The target is a lipocalin-like domain-containing protein from Flavobacteriaceae: MKKSIIIVFLAIFTAFSCSTDNEDDSGNTQETTINLLGTWVLTDLRIDENTNDDDLNFAKQLLDAFSALDCDIVTFTFRNDNTVTSEDKTNFIIQNVTAGAGGLSVDCPTESVSETTTWSLDGDQLTFINDDLEEETITIELEDENTLIIAGSDINANNYTGADAVFTKQ

The starting design is a minibinder of 86 residues: KKHFFFSFFDLYLGIARAYRKWAEEELKKAGEEKKEILKEFIKFLKEMEKKFEELVEEGDIEKFKELRKKFMEMLEEFMEELKKNQ

The two are predicted to dock like this:
Amino acid sequence: MKKSIIIVFLAIFTAFSCSTDNEDDSGNTQETTINLLGTWVLTDLRIDENTNDDDLNFAKQLLDAFSALDCDIVTFTFRNDNTVTSEDKTNFIIQNVTAGAGGLSVDCPTESVSETTTWSLDGDQLTFINDDLEEETITIELEDENTLIIAGSDINANNYTGADAVFTKQ
Amino acid sequence: KKHFFFSFFDLYLGIARAYRKWAEEELKKAGEEKKEILKEFIKFLKEMEKKFEELVEEGDIEKFKELRKKFMEMLEEFMEELKKNQ
Repeated sequence: MKKSIIIVFLAIFTAFSCSTDNEDDSGNTQETTINLLGTWVLTDLRIDENTNDDDLNFAKQLLDAFSALDCDIVTFTFRNDNTVTSEDKTNFIIQNVTAGAGGLSVDCPTESVSETTTWSLDGDQLTFINDDLEEETITIELEDENTLIIAGSDINANNYTGADAVFTKQ
Repeated sequence: KKHFFFSFFDLYLGIARAYRKWAEEELKKAGEEKKEILKEFIKFLKEMEKKFEELVEEGDIEKFKELRKKFMEMLEEFMEELKKNQ
């Protein structure tokens, strides 16, 4: 049984989302690790109020469609062994788009790219080993225990400057 | 690095391909007036596919945005014409 959501693409341009009560716990590092631990799903793009970028608006509509399909298009899983795994379906969206008289239809991709790297957190500074096998540090924001914000410019400056990526804890 | 967002270049290439496949199927069953519109639409889509393929290799964001704007404007015009001739 296959679910699809039709995206009305042609409307885009008109319309245009430690505590350490126990001091024998490892202090700040353990509390920080606990806050980031788990699986985070990309659920939204928060586009800056004065940004009028049709491509960012379309990407946000796609994320809304995937959320409605219960499709976890991108996930990060942070573990207490200092590994993080990404599951990324975005390279497979294009094979799952069809067109019709009513616009574009999208299905949840069944294929993904899975990659695992190491991570550490110092305050709001997330350090990981990137695809070039170099250390990279970005600033993250834990807006609350279930909401992780990463600047779009830290993800892909050419495509996502002007927006923040919003991840929701599963 | 985590590049979990798709490239806009690849997205619009795929959209052009999806509409071309749809238009080619529509052409097989179209009446004479729709046939002319569909042939012009398919020609336009093939031209856009070629141009988007070139930009995927170049990576020029400003040229991409210009081409995408033209593509979306023309796509809307063709789709409106096709709806009028249902």

The site on the target has several parts. Strands and neighboring segments supply a largely hydrophobic surface that includes L42, V74, F76, I155 and Y160. A helix presents F58 and L62, with an acidic cluster, D53, D54 and D55, at its beginning. The stretch from V97 to L104 offers mostly small or nonpolar side chains, and the acids D88, E115, D131, D132 and E136 lie toward one edge. All structures and outcomes described here are computed: the effect of each swap is inferred from a predicted complex, and nothing has been measured.

The starting binder lays F4, F5 and F6 of its N-terminal loop across the hydrophobic surface. Its first helix runs from F8 and Y12, beside target D55, to Y19 and W22, beside target A99. From its third helix, K65 and R68 form salt bridges with the acidic cluster. Each trial modifies the best design so far, called the incumbent, and is compared with it.

Trial 1 combines F4Y, F5M and W22Y, and predicted affinity increases. In the binder's loop, Y4 keeps the contact with target F76 and meets S86, but gives up I155 and a backbone hydrogen bond to T90. The flexible M5 stays against target L42, I155 and Y160, exchanging A165 for L45. On the first helix, Y22 covers target A99 and G100 without reaching A101 as tryptophan does. Binder F8 also gains a hydrogen bond to the backbone region at target N159. The loop may fit its hydrophobic surroundings better, but the credit cannot be divided among the swaps. All three enter the incumbent.

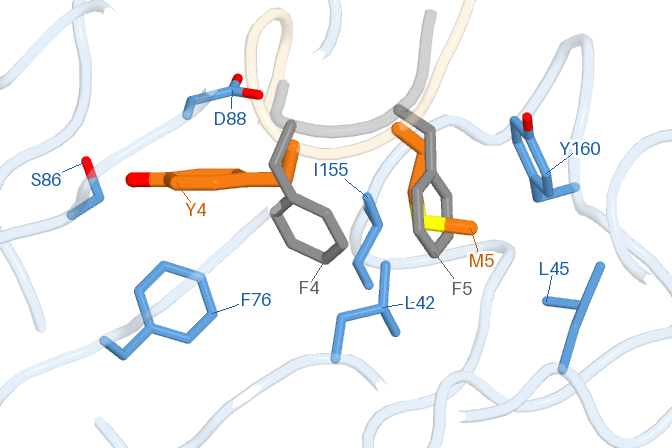
F4Y and F5M near target L42, L45, F76, S86, I155 and Y160, with old side chains in gray, new ones in orange and target residues in blue. Only one of the repeated predictions is pictured each time, with dashes for its possible hydrogen bonds; only those that persist from model to model count as bonds in the text.

Trial 2 makes the loop swap H3N, which is predicted to be neutral. Histidine and asparagine alike only graze target D88 and T90, so in this arrangement there seems to be little to gain or lose. The incumbent keeps H3.

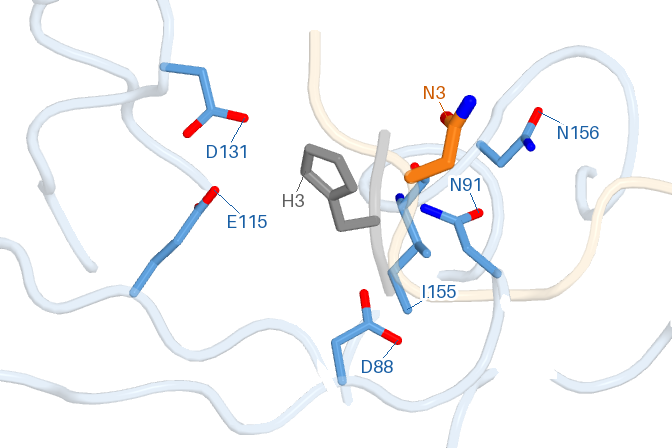
H3N with target D88, N91, E115, D131, I155 and N156.

In trial 3, Y22T is predicted to weaken binding greatly. Threonine still touches target A99 and even hydrogen-bonds to its backbone, but the contact with G100 disappears, the binder shifts, and its A18 leaves target T98. Alanine and glycine leave the target's main chain exposed, and a broad ring can lie across such a surface. The likely lesson is that a new hydrogen bond does not repay the loss of that coverage. Y22 stays.

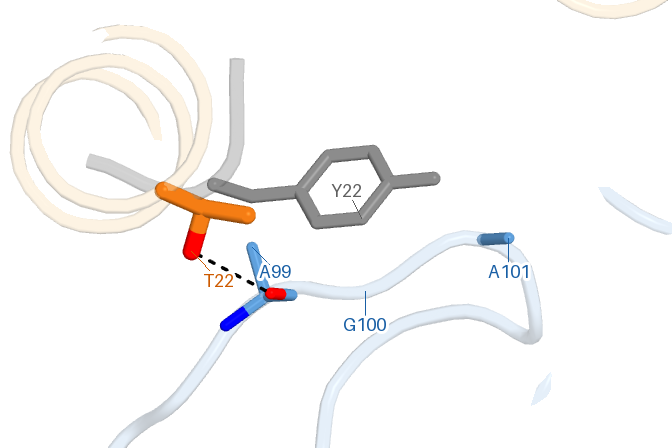
Y22T beside target A99, G100 and A101.

Trial 4 tests K1Y at the binder's N-terminus, and the swap is predicted to be tolerated. The lysine's salt bridge with target E136 is lost, and tyrosine finds no lasting partner. An ion pair at a mobile, exposed chain end is often worth little, which may be the case here. With no gain, the incumbent is unchanged.

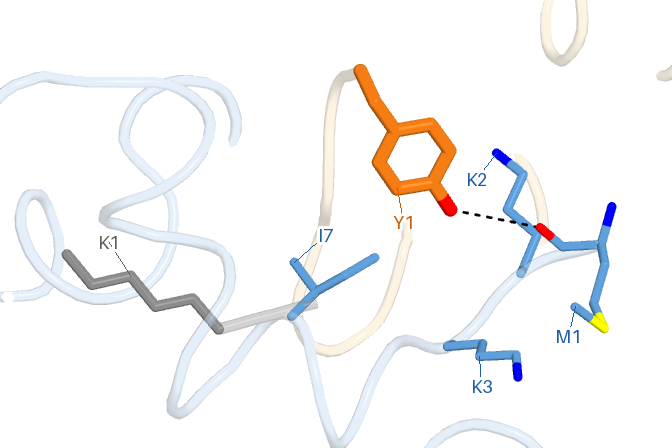
K1Y, with the old binder laid onto the new pose, and target M1, K2, K3 and I7.

Trial 5 brings together F8K, Y22Q and K65A, a set strongly disfavored by the calculation. The binder no longer has a reliably predicted placement, so there are no new contacts to read. In the incumbent, F8 nestles among target D55, L56, A59, N159 and Y160, Y22 covers A99 and G100, and K65 pairs with D53 and D55. Removing two rings and a positive charge disturbs widely separated parts of the interface at once, and any of these losses could be responsible. None of the swaps is kept.

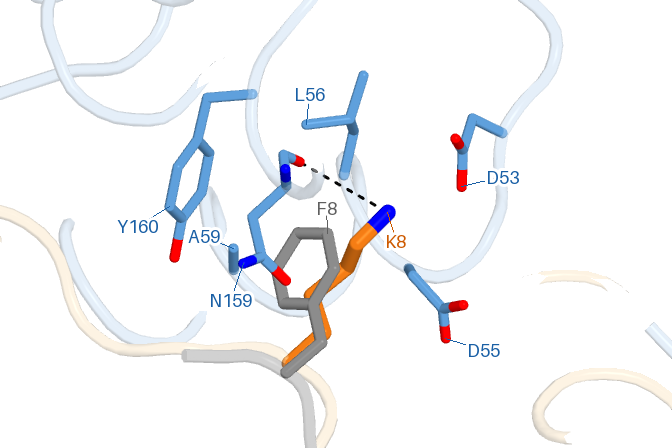
F8K among target D53, D55, L56, A59, N159 and Y160.

For trial 6 the swaps are L11K, Y12F and K65Y, and predicted affinity decreases sharply. K11 still lies against target F58 and L62, but now brings a charge to nonpolar neighbors. F12 lacks the hydroxyl with which tyrosine hydrogen-bonds to target D55, and Y65 cannot make the salt bridges to D53 and D55. Both barely reach D55. The binder shifts, and its loop loses contact with target F76, S86 and L42. Each swap has a plausible chemical cost, though none is isolated, and the incumbent stands.

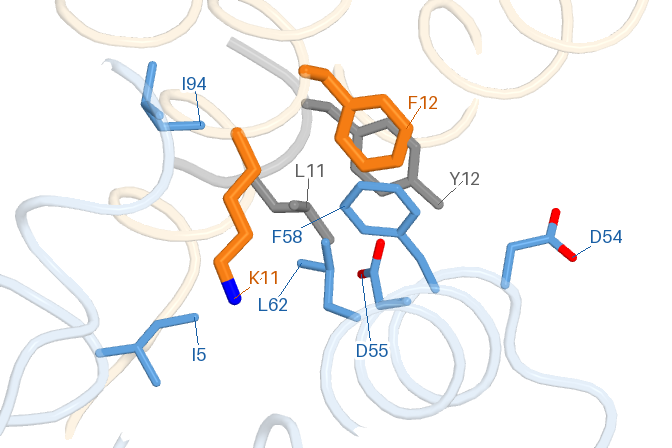
L11K and Y12F near target D54, D55, F58, L62 and I94.

Trial 7 pairs F6P with I15V and is predicted to strengthen binding. Proline keeps what phenylalanine has: contact with target T90 and I93 and a backbone hydrogen bond to Y160. On the first helix, the smaller V15 retains target F58 and L104 and also meets F9. Elsewhere, binder Y4 trades target S86 for I155, Y12 reaches F58, and F64 touches D55. Proline restricts the backbone and may hold the loop in a suitable shape, while valine may let the helix settle more snugly. Either could account for the gain, and both are carried forward.

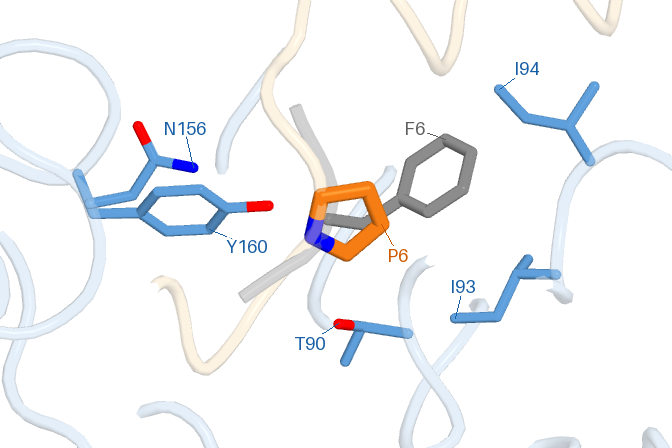
F6P with target T90, I93, I94, N156 and Y160.

Trial 8, with P6L, Y12L and Y22F, is predicted to be highly damaging. L6 and F22 keep the partners of the residues they replace. L12, however, loses the hydrogen bond to target D55 and the contacts with D55 and F58, and merely brushes target I5. The binder moves, separating its Y4 from target I155, M5 from N156, and V15 from F9. Position 12 shows the clearest local loss, and suspicion also falls on it in trial 6, but in neither case is it changed alone. The incumbent is retained.

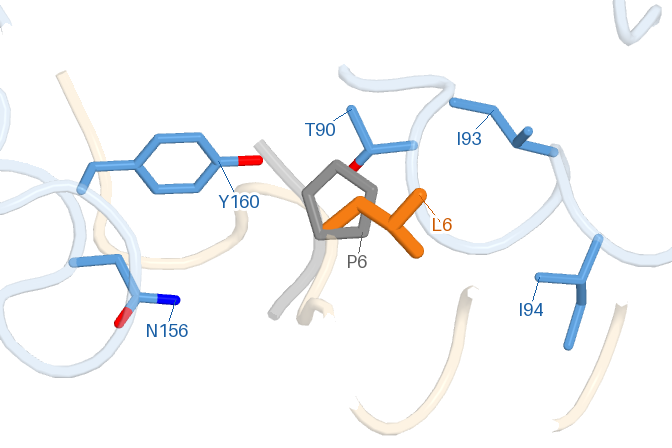
P6L with target T90, I93, I94, N156 and Y160.

Trial 9 changes only R68F, on the third helix, and predicted affinity decreases steeply. Arginine forms salt bridges with target D54 and D55, whereas phenylalanine simply rests against D54. Binder F64 also loses D55, and more distant contacts made by Y4 and V15 lapse. This single swap is the most direct evidence that the acidic cluster prefers a positive partner, since a nonpolar ring probably crowds the carboxylates without compensating their charge. R68 remains.

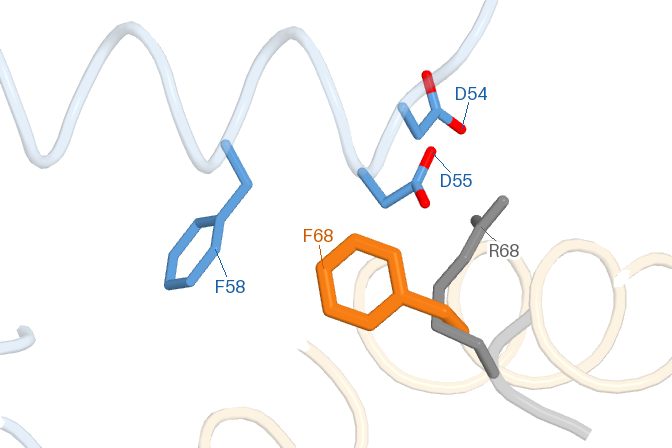
R68F facing target D54, D55 and F58.

Trial 10 restores the original phenylalanine with Y4F and is predicted to be neutral. The ring keeps target V74, F76 and I155 and adds F167, while binder M5 loses a backbone hydrogen bond to N156. The pocket appears to accept either aromatic residue, with no clear need for the hydroxyl. The incumbent keeps Y4.

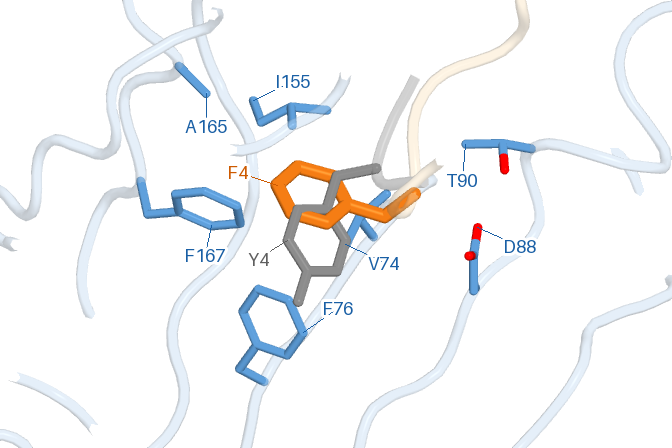
Y4F among target V74, F76, D88, T90, I155, A165 and F167.

Trial 11 returns to H3N, and this time the swap is favored by the calculation. Here H3 starts with hydrogen bonds to target T90 and N156. Asparagine gives these up and just rests against N156, and binder P6 loses T90. The gains are next door: binder K1 makes a backbone hydrogen bond to target D132, and K2 forms a salt bridge with D88. The smaller residue may allow the chain end to approach these acids. Since trial 2 the binder has acquired P6 and V15, so the value of this swap seems to depend on its background. N3 joins the incumbent.

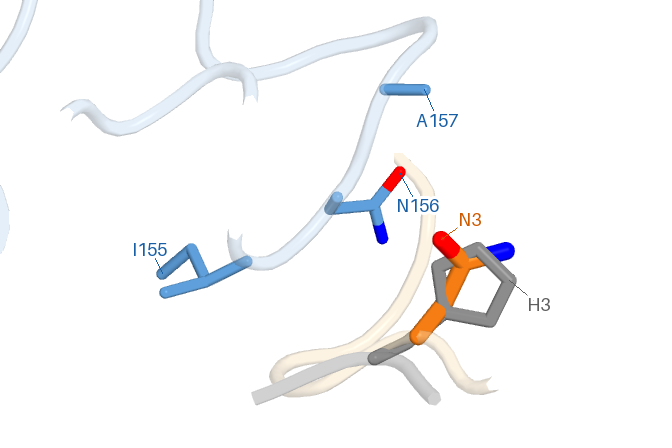
H3N beside target I155, N156 and A157.

In trial 12, K1S and M72E together are predicted to be deleterious. S1 loses the backbone hydrogen bond to target D132 and only skims D131, while binder K2 loses its salt bridge with D88. On the third helix, M72 gives up a nonpolar contact with target F9, and the new glutamate sits close to D54, where like charges should repel. The two possible costs cannot be separated, and neither swap is adopted.

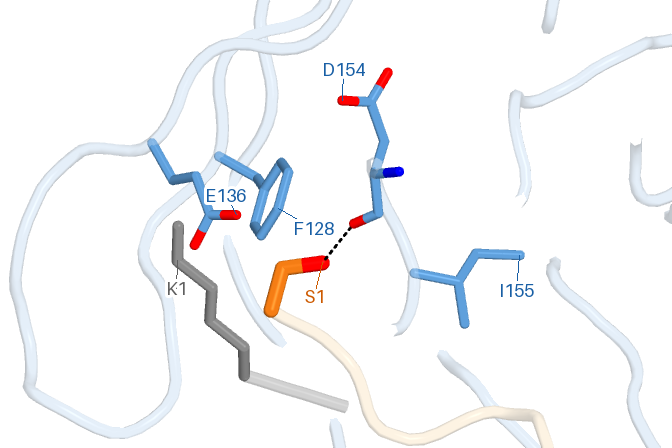
K1S, with the old binder laid onto the new pose, and target F128, E136, D154 and I155.

Trial 13 combines K1S, K2H and E62K, and predicted affinity decreases. Neither S1 nor H2 holds on to the target, so the bond to D132 and the salt bridges to D88 and E115 all go. Binder M5 also loses its backbone hydrogen bond to T90. Position 62 has no persistent target contact with either charge, which points to the N-terminal swaps as the likelier cause. The incumbent holds.

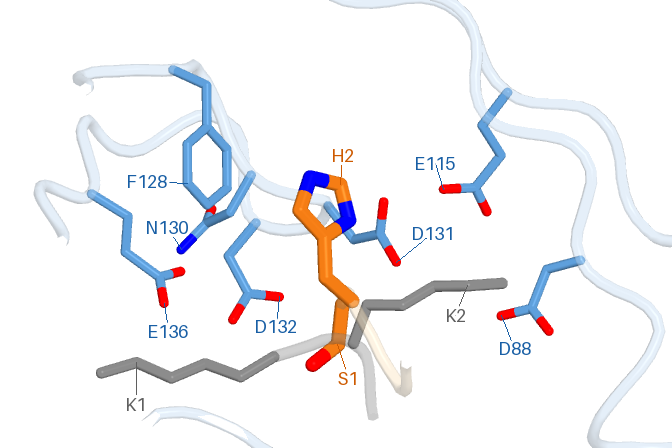
K2H and K1S near target D88, E115, D131, D132 and E136.

Trial 14 makes K1S alone, which is predicted to weaken binding. The hydrogen bond to target D132 again disappears, as do backbone bonds from binder Y4 to I155 and from M5 to T90, despite some new side-chain contacts. This swap could therefore explain much of the decline in trials 12 and 13. Serine can make backbone bonds too, so lysine presumably helps indirectly, perhaps by drawing the loop toward the acidic edge. K1Y is tolerated in trial 4, but that design has a different loop, in which K1 pairs with E136. K1 is kept.

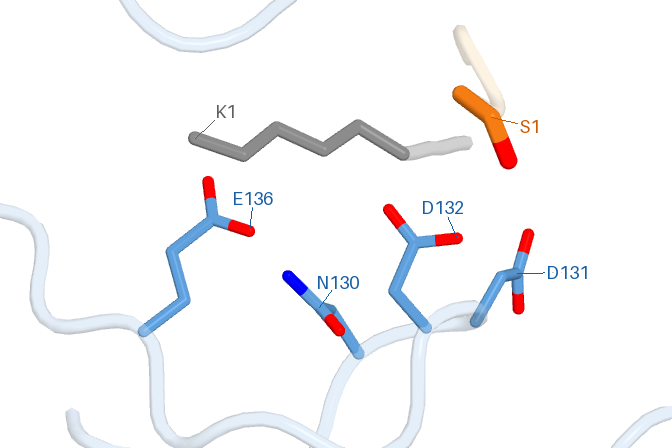
K1S with target N130, D131, D132 and E136.

Trial 15 reverses a charge on the first helix with K21E, and the swap is predicted to be neutral. Neither residue maintains contact with the target. Binder R17 gains hydrogen bonds to the backbone of target I94 and V97, with no net predicted benefit. The incumbent stays as it is.

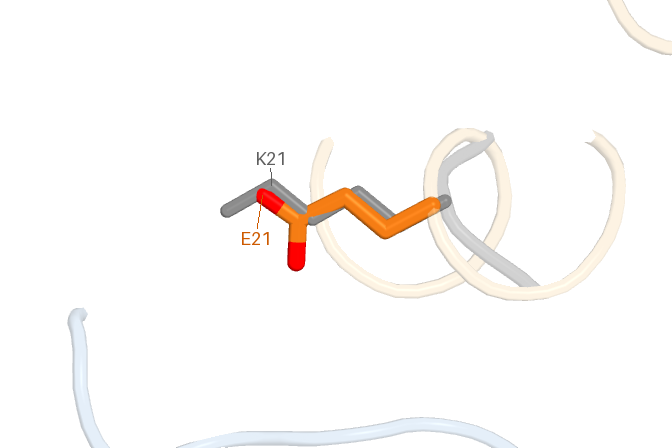
K21E, with no target residue close enough to be drawn.

The best design overall is the one from trial 11, carrying H3N, F4Y, F5M, F6P, I15V and W22Y. It is strongly favored over the starting design by the calculation, and its interface is predicted with confidence.

Its sequence is: KKNYMPSFFDLYLGVARAYRKYAEEELKKAGEEKKEILKEFIKFLKEMEKKFEELVEEGDIEKFKELRKKFMEMLEEFMEELKKNQ

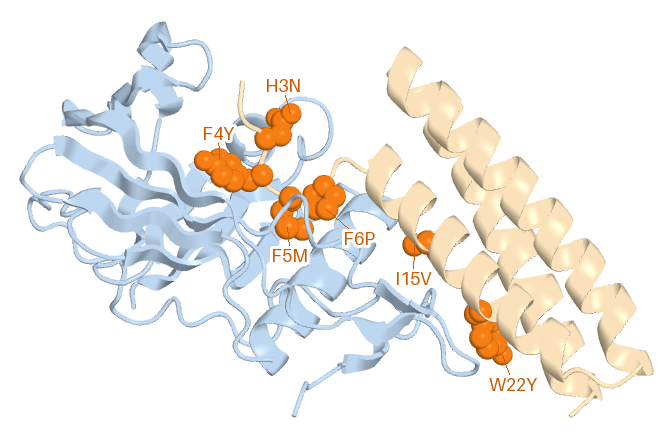
The whole final complex, with the target in pale blue, the binder in pale orange and the side chains that differ from the start as orange spheres.

For this target, the predictions favor a binder loop that combines hydrophobic side chains with backbone hydrogen bonds. Position 4 takes tyrosine or phenylalanine against target V74, F76 and I155. Methionine at 5 and proline at 6 suit the surface around L42, I93 and Y160, although each arrives together with other swaps. In this loop, asparagine is preferred at 3, and lysines at 1 and 2 face the acidic edge, with firmer evidence for K1.

Along the first helix, the favored design has an aromatic F8 by target Y160, nonpolar L11 and V15 against F58, and a Y12 whose hydroxyl reaches D55. Position 22 appears to need a broad ring over target A99 to A101, while position 21 accepts either charge. On the third helix, the predictions favor positive charge toward target D53, D54 and D55, most clearly R68 and probably K65. They argue against a small residue at 22, a nonpolar ring at 68 and serine at 1. Less certainly, because the evidence comes from combined swaps, they also argue against lysine at 8 or 11, loss of the Y12 hydroxyl, and an acid at 72 beside the target's own negative charges.